# Which side chains suit a minibinder against a bacterial response regulator?

The target, a bacterial response regulator: MAISVLLVDDEENFVETLAKRLTLRRFDIITATRADQAFAALNENPIDVVLLDVRMPDLDGIEATRTIKNAHPLVEVILLTGHASIETSLEGMEMGAFDYLLKPVNIDELVYKIEDAHRKKELQEEKIRRLAEKTDDAGGEE

The starting design, a minibinder of 77 residues: SSPLYEFRELVRKNPSKEEIKKFLEDLFEAEAEEILEVISYYMRMDGDISNFVRKEYKKMKTKEAIEEYLRKLIKEI

Predicted complex (target, then binder):
Amino acid sequence: MAISVLLVDDEENFVETLAKRLTLRRFDIITATRADQAFAALNENPIDVVLLDVRMPDLDGIEATRTIKNAHPLVEVILLTGHASIETSLEGMEMGAFDYLLKPVNIDELVYKIEDAHRKKELQEEKIRRLAEKTDDAGGEE
Amino acid sequence: SSPLYEFRELVRKNPSKEEIKKFLEDLFEAEAEEILEVISYYMRMDGDISNFVRKEYKKMKTKEAIEEYLRKLIKEI
């Protein structure tokens, strides 16, 4: 199954270009250029990884990261940032972002980070499944 | 190949805690930057990345500080 990625950035040309490159790398891409579009996509689609621009006119990257992780704990967030936003990116990671990547985006590096984020989700799902099996086997006494 | 690449390959195979400990024990021979890369990767994949960034990452400016954290991490696993 292809990794489902939500790309959130207000720069339409950047979004279109990056989405095409990621599609060629066999990811399933949904795009959003505004915050309301991004949150709607998260609620309506099974998203694995969010690529989130730190600075959007209508969205604080730190608040967005917290909101996404609170509502969708298994979704992983990768922040896309310029140099001036590195400190905000570290704050985003304090709120639960998986990683960040500096612009201009290196596609090979981005692919590696998306794959790592998805692997973390798989590991978390395995941990949840294993705990459920232990509870069933042990009779759920604890 | 780099320690980070080797560690990524290990993690993809759902390793035991003992396999992780053995890898990390050998990591003291690596360069400080390589050690920090592996620690950071581990914390993203199986640790508490938020807590690590808030409390520990900013302190790791020297090889000595990074190695001290590595020792603590190995003991806790």

The site spans two target helices and the loop and strand between them. On one side, target L90 and M93 offer nonpolar surface beside the acidic E87 and E94. Target F98 and D99 lie in the middle, and the other helix presents Y112, E115, D116, R119, K120 and L123. The binder meets this surface with helices 1, 3 and 4.

Every structure and outcome here is computed, and no binding has been measured. Each mutant is compared with the parent sequence, meaning the best-ranked design up to that point.

## 1. N14Y and M45Y

What happens when tyrosines replace binder N14, in a loop, and M45, in helix 3?

Prediction: N14Y with M45Y ranks far worse. In the parent sequence, N14 only grazes target R119, while M45 nestles among target F98, D116, R119 and K120. The mutant cannot be placed reliably on the target. A rigid ring may fit poorly where flexible methionine sits, though this pair alone cannot assign the blame.

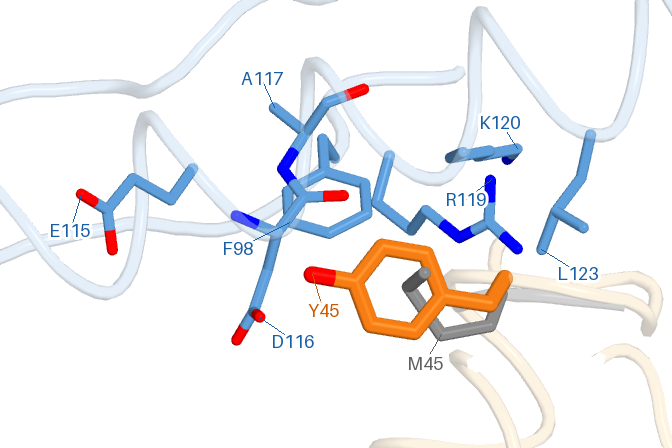
M45Y laid onto the parent's pose near target F98, D116, R119 and K120, with the old side chain gray, the new one orange and target residues blue. Throughout, dashed lines are the polar contacts of just the one model drawn; a bond that most other predictions lack is treated as absent in the text.

## 2. S50Y

How does the binder fare with tyrosine in place of S50, in helix 4?

Prediction: With S50Y, it ranks far worse. The serine lies against target E94 and hydrogen-bonds to its backbone, whereas the mutant has no dependable bound arrangement. So close an approach to the target's main chain probably leaves little room for an aromatic ring.

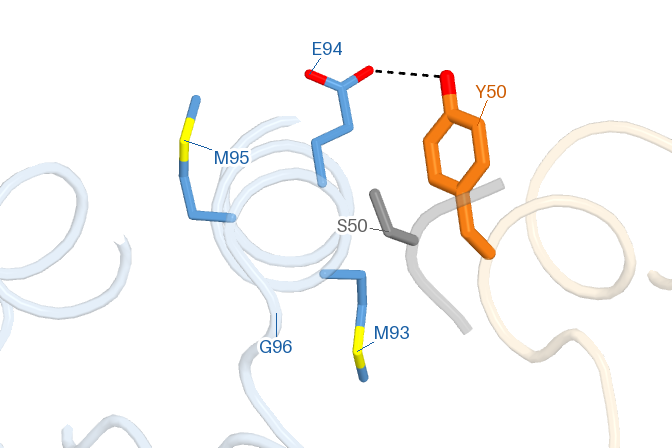
S50Y beside target M93, E94, M95 and G96.

## 3. M45I and S50E

What if binder M45 becomes isoleucine and S50 becomes glutamate?

Prediction: Together, M45I and S50E rank far worse. The binder's position becomes uncertain, so no new contacts can be read. Branched isoleucine may not follow methionine's path between target F98 and K120, and glutamate would bring negative charge up to target E94. Either could be responsible.

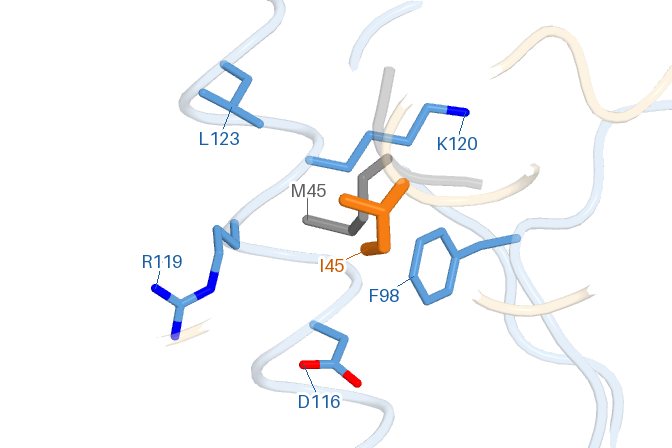
M45I among target F98, D116, R119, K120 and L123.

## 4. R44Y and M45W

What comes of aromatic rings at neighbouring positions 44 and 45 of binder helix 3?

Prediction: The R44Y and M45W mutant ranks far worse, with no trustworthy placement. In the parent sequence, R44 rests against target F98 and forms a salt bridge with target D99. Tyrosine cannot supply that charge, and tryptophan may overfill the space M45 occupies. Their effects cannot be separated here.

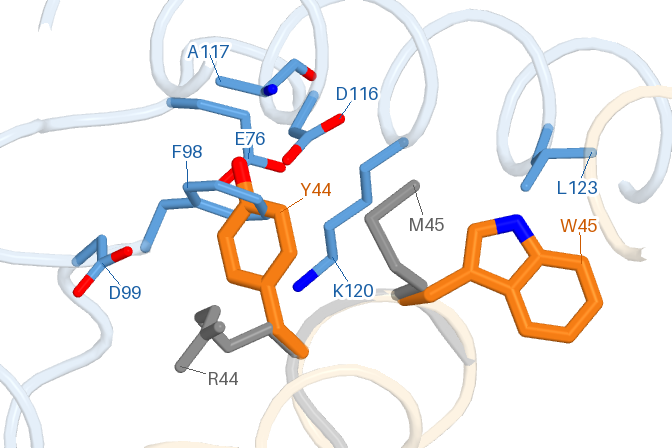
R44Y and M45W laid onto the parent's pose, near target F98, D99, D116 and K120.

## 5. M45N and V53R

How do asparagine at binder position 45 and arginine at position 53, in helix 4, compare with the originals?

Prediction: M45N with V53R ranks far worse. Both remove nonpolar contacts, those of M45 around target F98 and those of V53 with target M93 and E94. No clear docking emerges, plausibly because polar groups are costly to bury without partners.

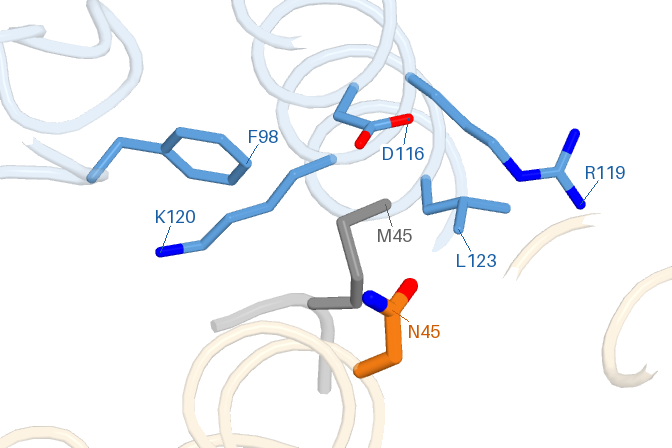
M45N with target F98, D116, R119, K120 and L123.

## 6. K13W and M45D

What follows when binder K13, in helix 1, becomes tryptophan and M45 becomes aspartate?

Prediction: K13W with M45D ranks far worse and leaves the complex unresolved. K13 has no lasting contact to lose, so suspicion falls on the aspartate, which would put a short, charged side chain near target F98 and the like-charged D116. The tryptophan cannot be cleared, however.

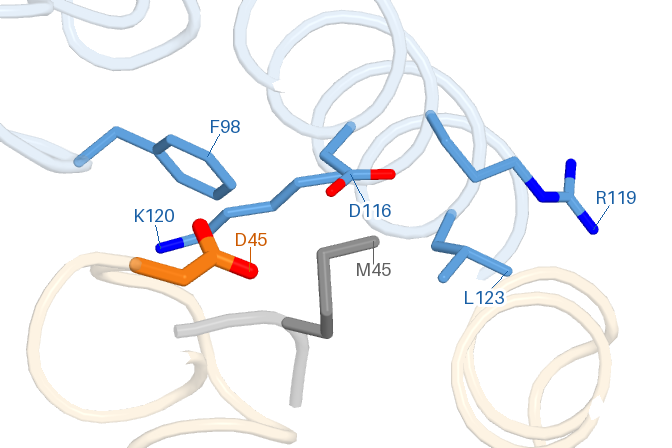
M45D laid onto the parent's pose, near target F98, D116, R119 and K120.

## 7. N14Y

What does tyrosine at binder loop position 14 do by itself?

Prediction: N14Y ranks worse. Where asparagine brushes target R119, tyrosine lies along target L123, E126 and R130. Binder R12 also comes up against target R119, and repulsion between these positive charges may outweigh the added packing. The drop is smaller than in mutant 1, suggesting that M45Y does harm of its own there.

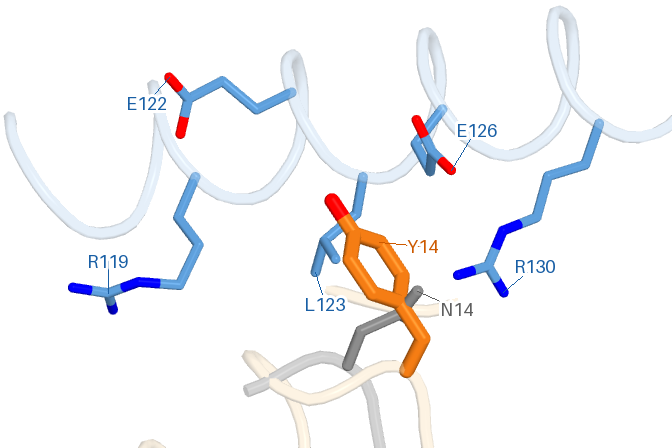
N14Y near target R119, L123, E126 and R130.

## 8. S50K

How does lysine do at binder position 50, facing target E94?

Prediction: S50K ranks worse. A salt bridge might seem within reach, but the mutant has no well-defined position on the target. Serine's close fit against target E94 suggests that size matters more here than complementary charge.

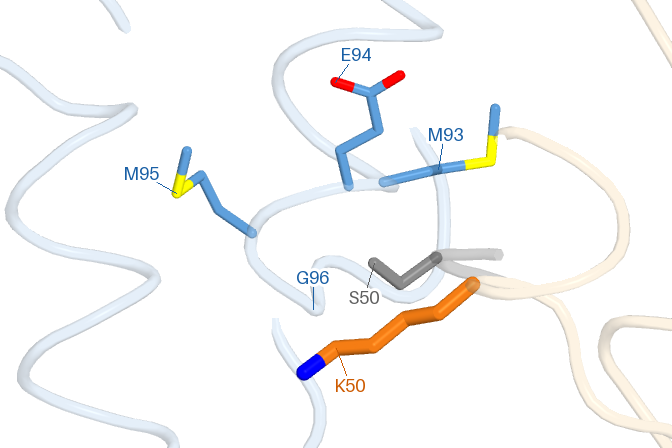
S50K beside target M93, E94, M95 and G96.

## 9. S50P

And what about proline at binder position 50?

Prediction: S50P ranks about the same and is not kept. Proline gives up the hydrogen bond to the backbone of target E94 but still sits against that residue, while binder I49 gains contact with target F98. A compact side chain seems to matter more than the hydrogen bond itself.

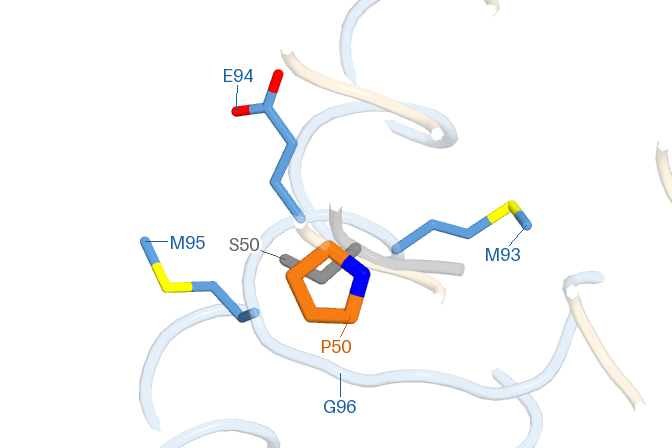
S50P beside target M93, E94, M95 and G96.

## 10. D46Y

What is the effect of exchanging binder D46, in helix 3, for tyrosine?

Prediction: D46Y ranks better and enters the parent sequence. The aspartate's salt bridge with target K127 gives way to a ring resting on target L123, and binder R8 gains contact with target Y112. Covering a leucine may be worth more than an ion pair that must compete with water.

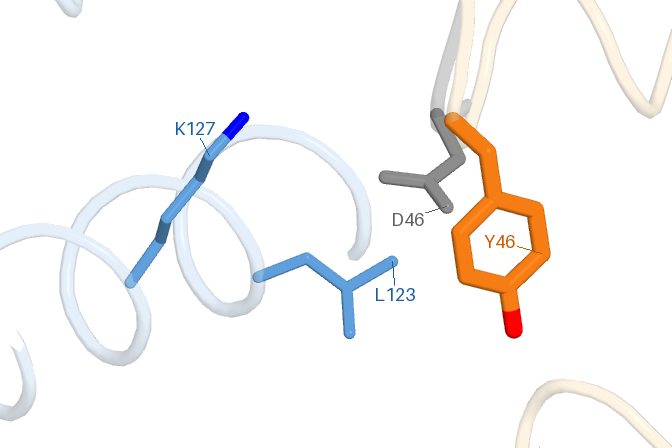
D46Y with target L123 and K127.

## 11. I49L

What changes if binder I49, in helix 4, becomes its isomer leucine?

Prediction: I49L ranks roughly level with the parent sequence and is left out. Isoleucine presses against target M93, while leucine only skims target M93, A97 and F98. Binder R8 loses its salt bridge to target D116, and binder R44 its packing against target D99. The contacts do not explain why these losses cost so little.

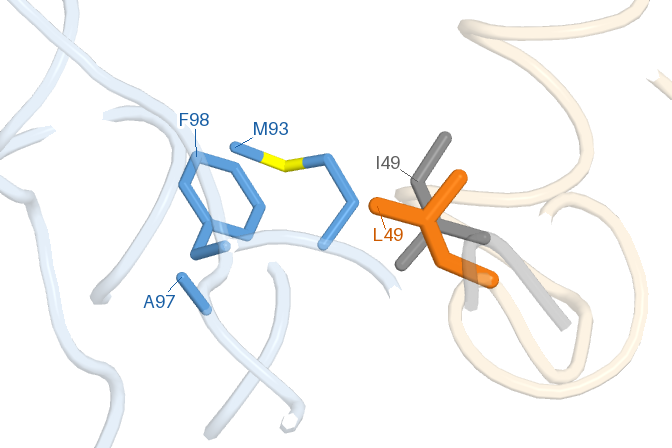
I49L near target M93, A97 and F98.

## 12. R8N

How does the design respond to asparagine in place of binder R8, in helix 1?

Prediction: R8N leaves the ranking essentially unchanged and is not carried forward. Arginine's salt bridges with target E115 and D116 are traded for hydrogen bonds to target Y112 and D116. Binder R12 gains a salt bridge with D116 and a hydrogen bond to the backbone of Y112, which may make up the difference.

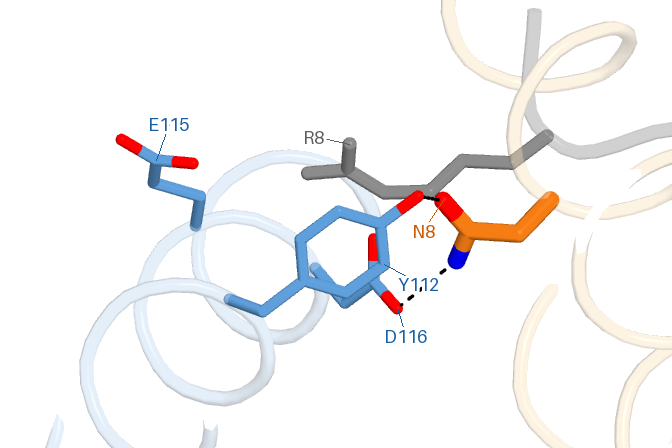
R8N with target Y112, E115 and D116.

## 13. R44I and V53R

What if binder R44 becomes isoleucine while V53 becomes arginine?

Prediction: R44I with V53R ranks far worse. Isoleucine still meets target F98, but loses arginine's hydrogen bond to that residue's backbone and its salt bridge with target D99. Valine's packing against target L90 and E94 is replaced by a glancing contact with M93. Binder I49 and S50 lose their packing too, suggesting that the pair loosens helix 4 more widely.

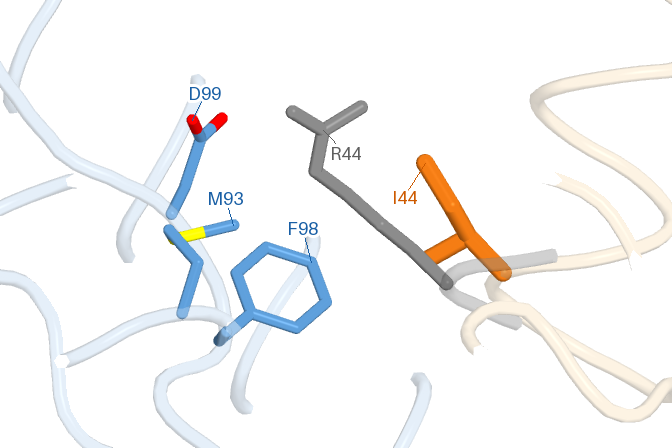
R44I near target M93, F98 and D99.

## 14. N14G and Y46H

Where does a binder with glycine at position 14 and histidine at position 46 stand?

Prediction: The N14G and Y46H mutant ranks worse. In the current parent sequence, N14 hydrogen-bonds to target R119 and Y46 covers target L123. Neither replacement holds a steady contact. Binder R54 gains a hydrogen bond to the backbone of target E94, apparently too little to compensate.

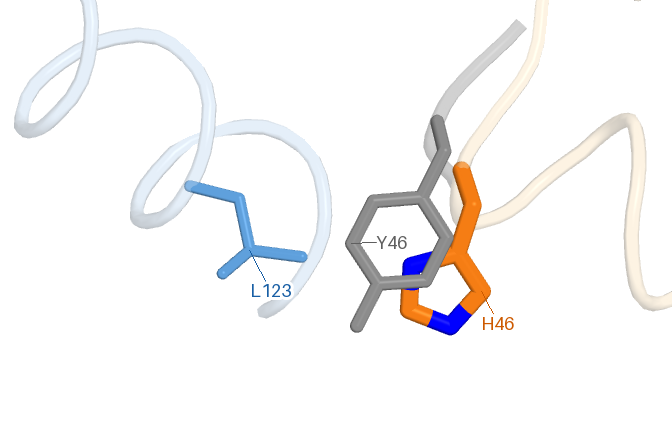
Y46H beside target L123.

## 15. R44E and V53S

What results from glutamate at binder position 44 and serine at position 53?

Prediction: R44E with V53S ranks far worse, and no reliable complex emerges. Glutamate would face target D99 with a like charge, while serine offers target L90 less nonpolar surface than valine does. Both are plausible causes, and neither is tested alone.

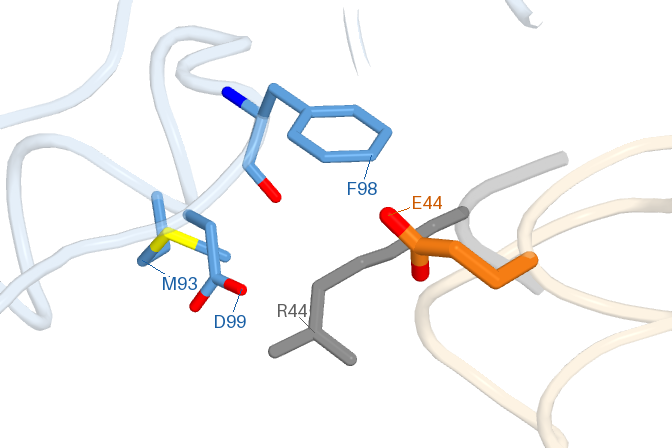
R44E near target M93, F98 and D99.

## 16. Y5K and K58R

How do lysine at binder position 5, in helix 1, and arginine at position 58, in helix 4, fare?

Prediction: Y5K with K58R ranks better, and both join the parent sequence. K58 pairs with target E94 in the starting design but has no steady contact by this stage. Arginine forms that salt bridge and also leans on target L90, perhaps helped by its longer reach and broad charged group. Binder R12 gains a salt bridge with target D116 and binder R54 a hydrogen bond to the backbone of E94, while binder R8 leaves target Y112. Position 5 holds no lasting contact either way, though an indirect contribution is possible.

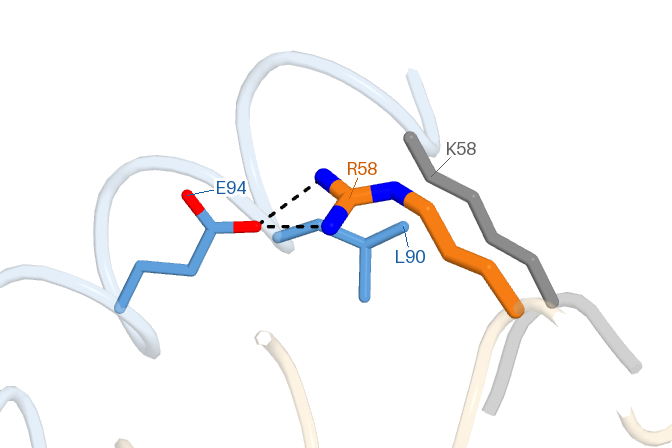
K58R with target L90 and E94.

## 17. E9K and R12Y

What happens in binder helix 1 when E9 becomes lysine and R12 becomes tyrosine?

Prediction: The E9K and R12Y mutant ranks better and becomes the parent sequence. Arginine's salt bridges with target E115 and D116 are gone, but tyrosine hydrogen-bonds to both backbones and to the D116 side chain, and lies against target R119. Binder R8 gains a salt bridge with E115 and packing against target Y112 and D116, and no longer sits close to the positive target K113. A neutral ring may suit this patch of mixed charges better than a second arginine. Position 9 has no steady contact before or after, and its share is unknown.

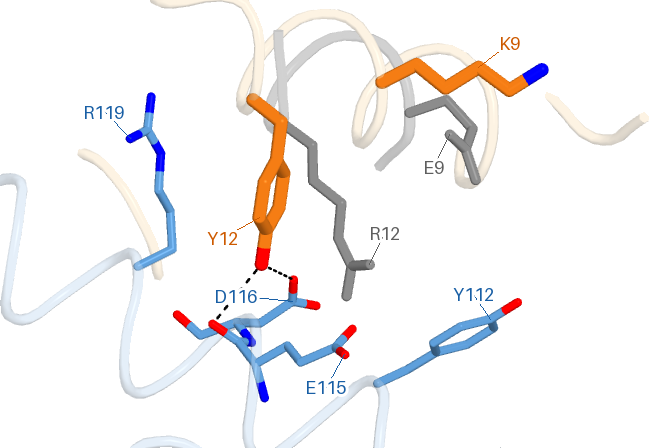
R12Y and E9K with target Y112, E115, D116 and R119.

## 18. K55N

What does asparagine do in place of binder K55, in helix 4?

Prediction: K55N ranks about the same and is not adopted. Neither side chain engages the target consistently. Binder S50 loses its hydrogen bond to the backbone of target E94, which, as with S50P, appears to cost little.

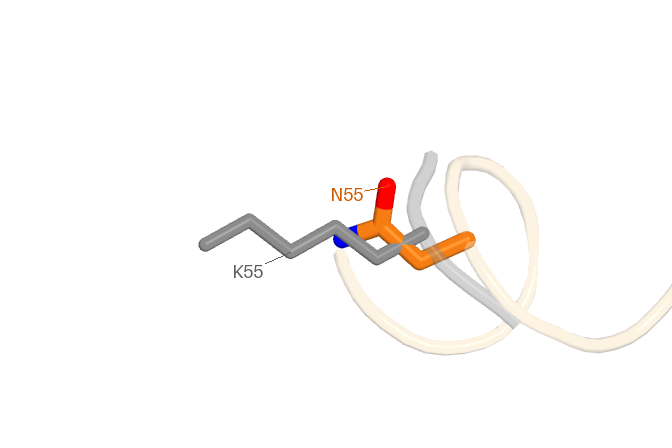
K55N, with no target residue near enough to be drawn.

## What does this target want from a binder?

The best design overall is mutant 17, which carries Y5K, E9K, R12Y, D46Y and K58R. It ranks far better than the start, and its interface is predicted with confidence.

Its sequence: SSPLKEFRKLVYKNPSKEEIKKFLEDLFEAEAEEILEVISYYMRMYGDISNFVRKEYRKMKTKEAIEEYLRKLIKEI

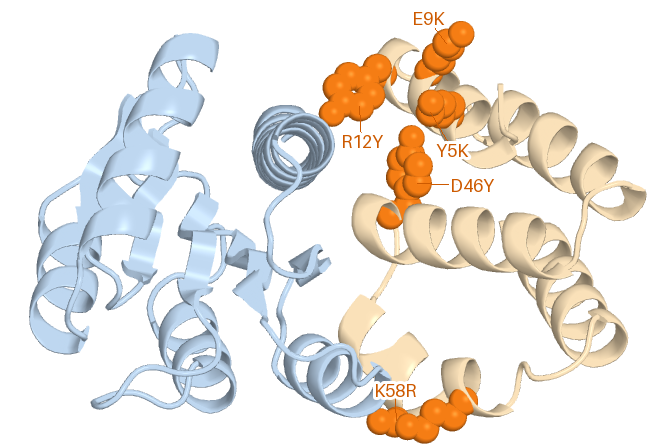
The final complex, with the target pale blue, the binder pale orange and side chains that differ from the start as orange spheres.

At the centre, the predictions favor arginine at binder position 44, pairing with target D99, and flexible, nonpolar methionine at 45, between target F98 and the helix bearing K120. Every mutant that changes either ranks far worse, although each also carries a second mutation. Beside them, binder Y41 hydrogen-bonds to target D116, and tyrosine at 46 is favored for covering target L123.

Along binder helix 4, the predictions favor nonpolar side chains at 49 and 53 against target M93 and L90, and a compact residue at 50. The best design adds arginine at 58, reaching target E87 and E94. In helix 1, position 8 accepts arginine or asparagine as a partner for target D116, and the best design has a hydrogen-bonding tyrosine at 12. Both R58 and Y12 arrive with companion mutations, so their individual value is inferred.

The predictions argue against long or bulky side chains at binder position 50 and, less directly, against rings, branching or polar groups at 45, polar residues at 53, and like charges facing target D99, D116 or R119.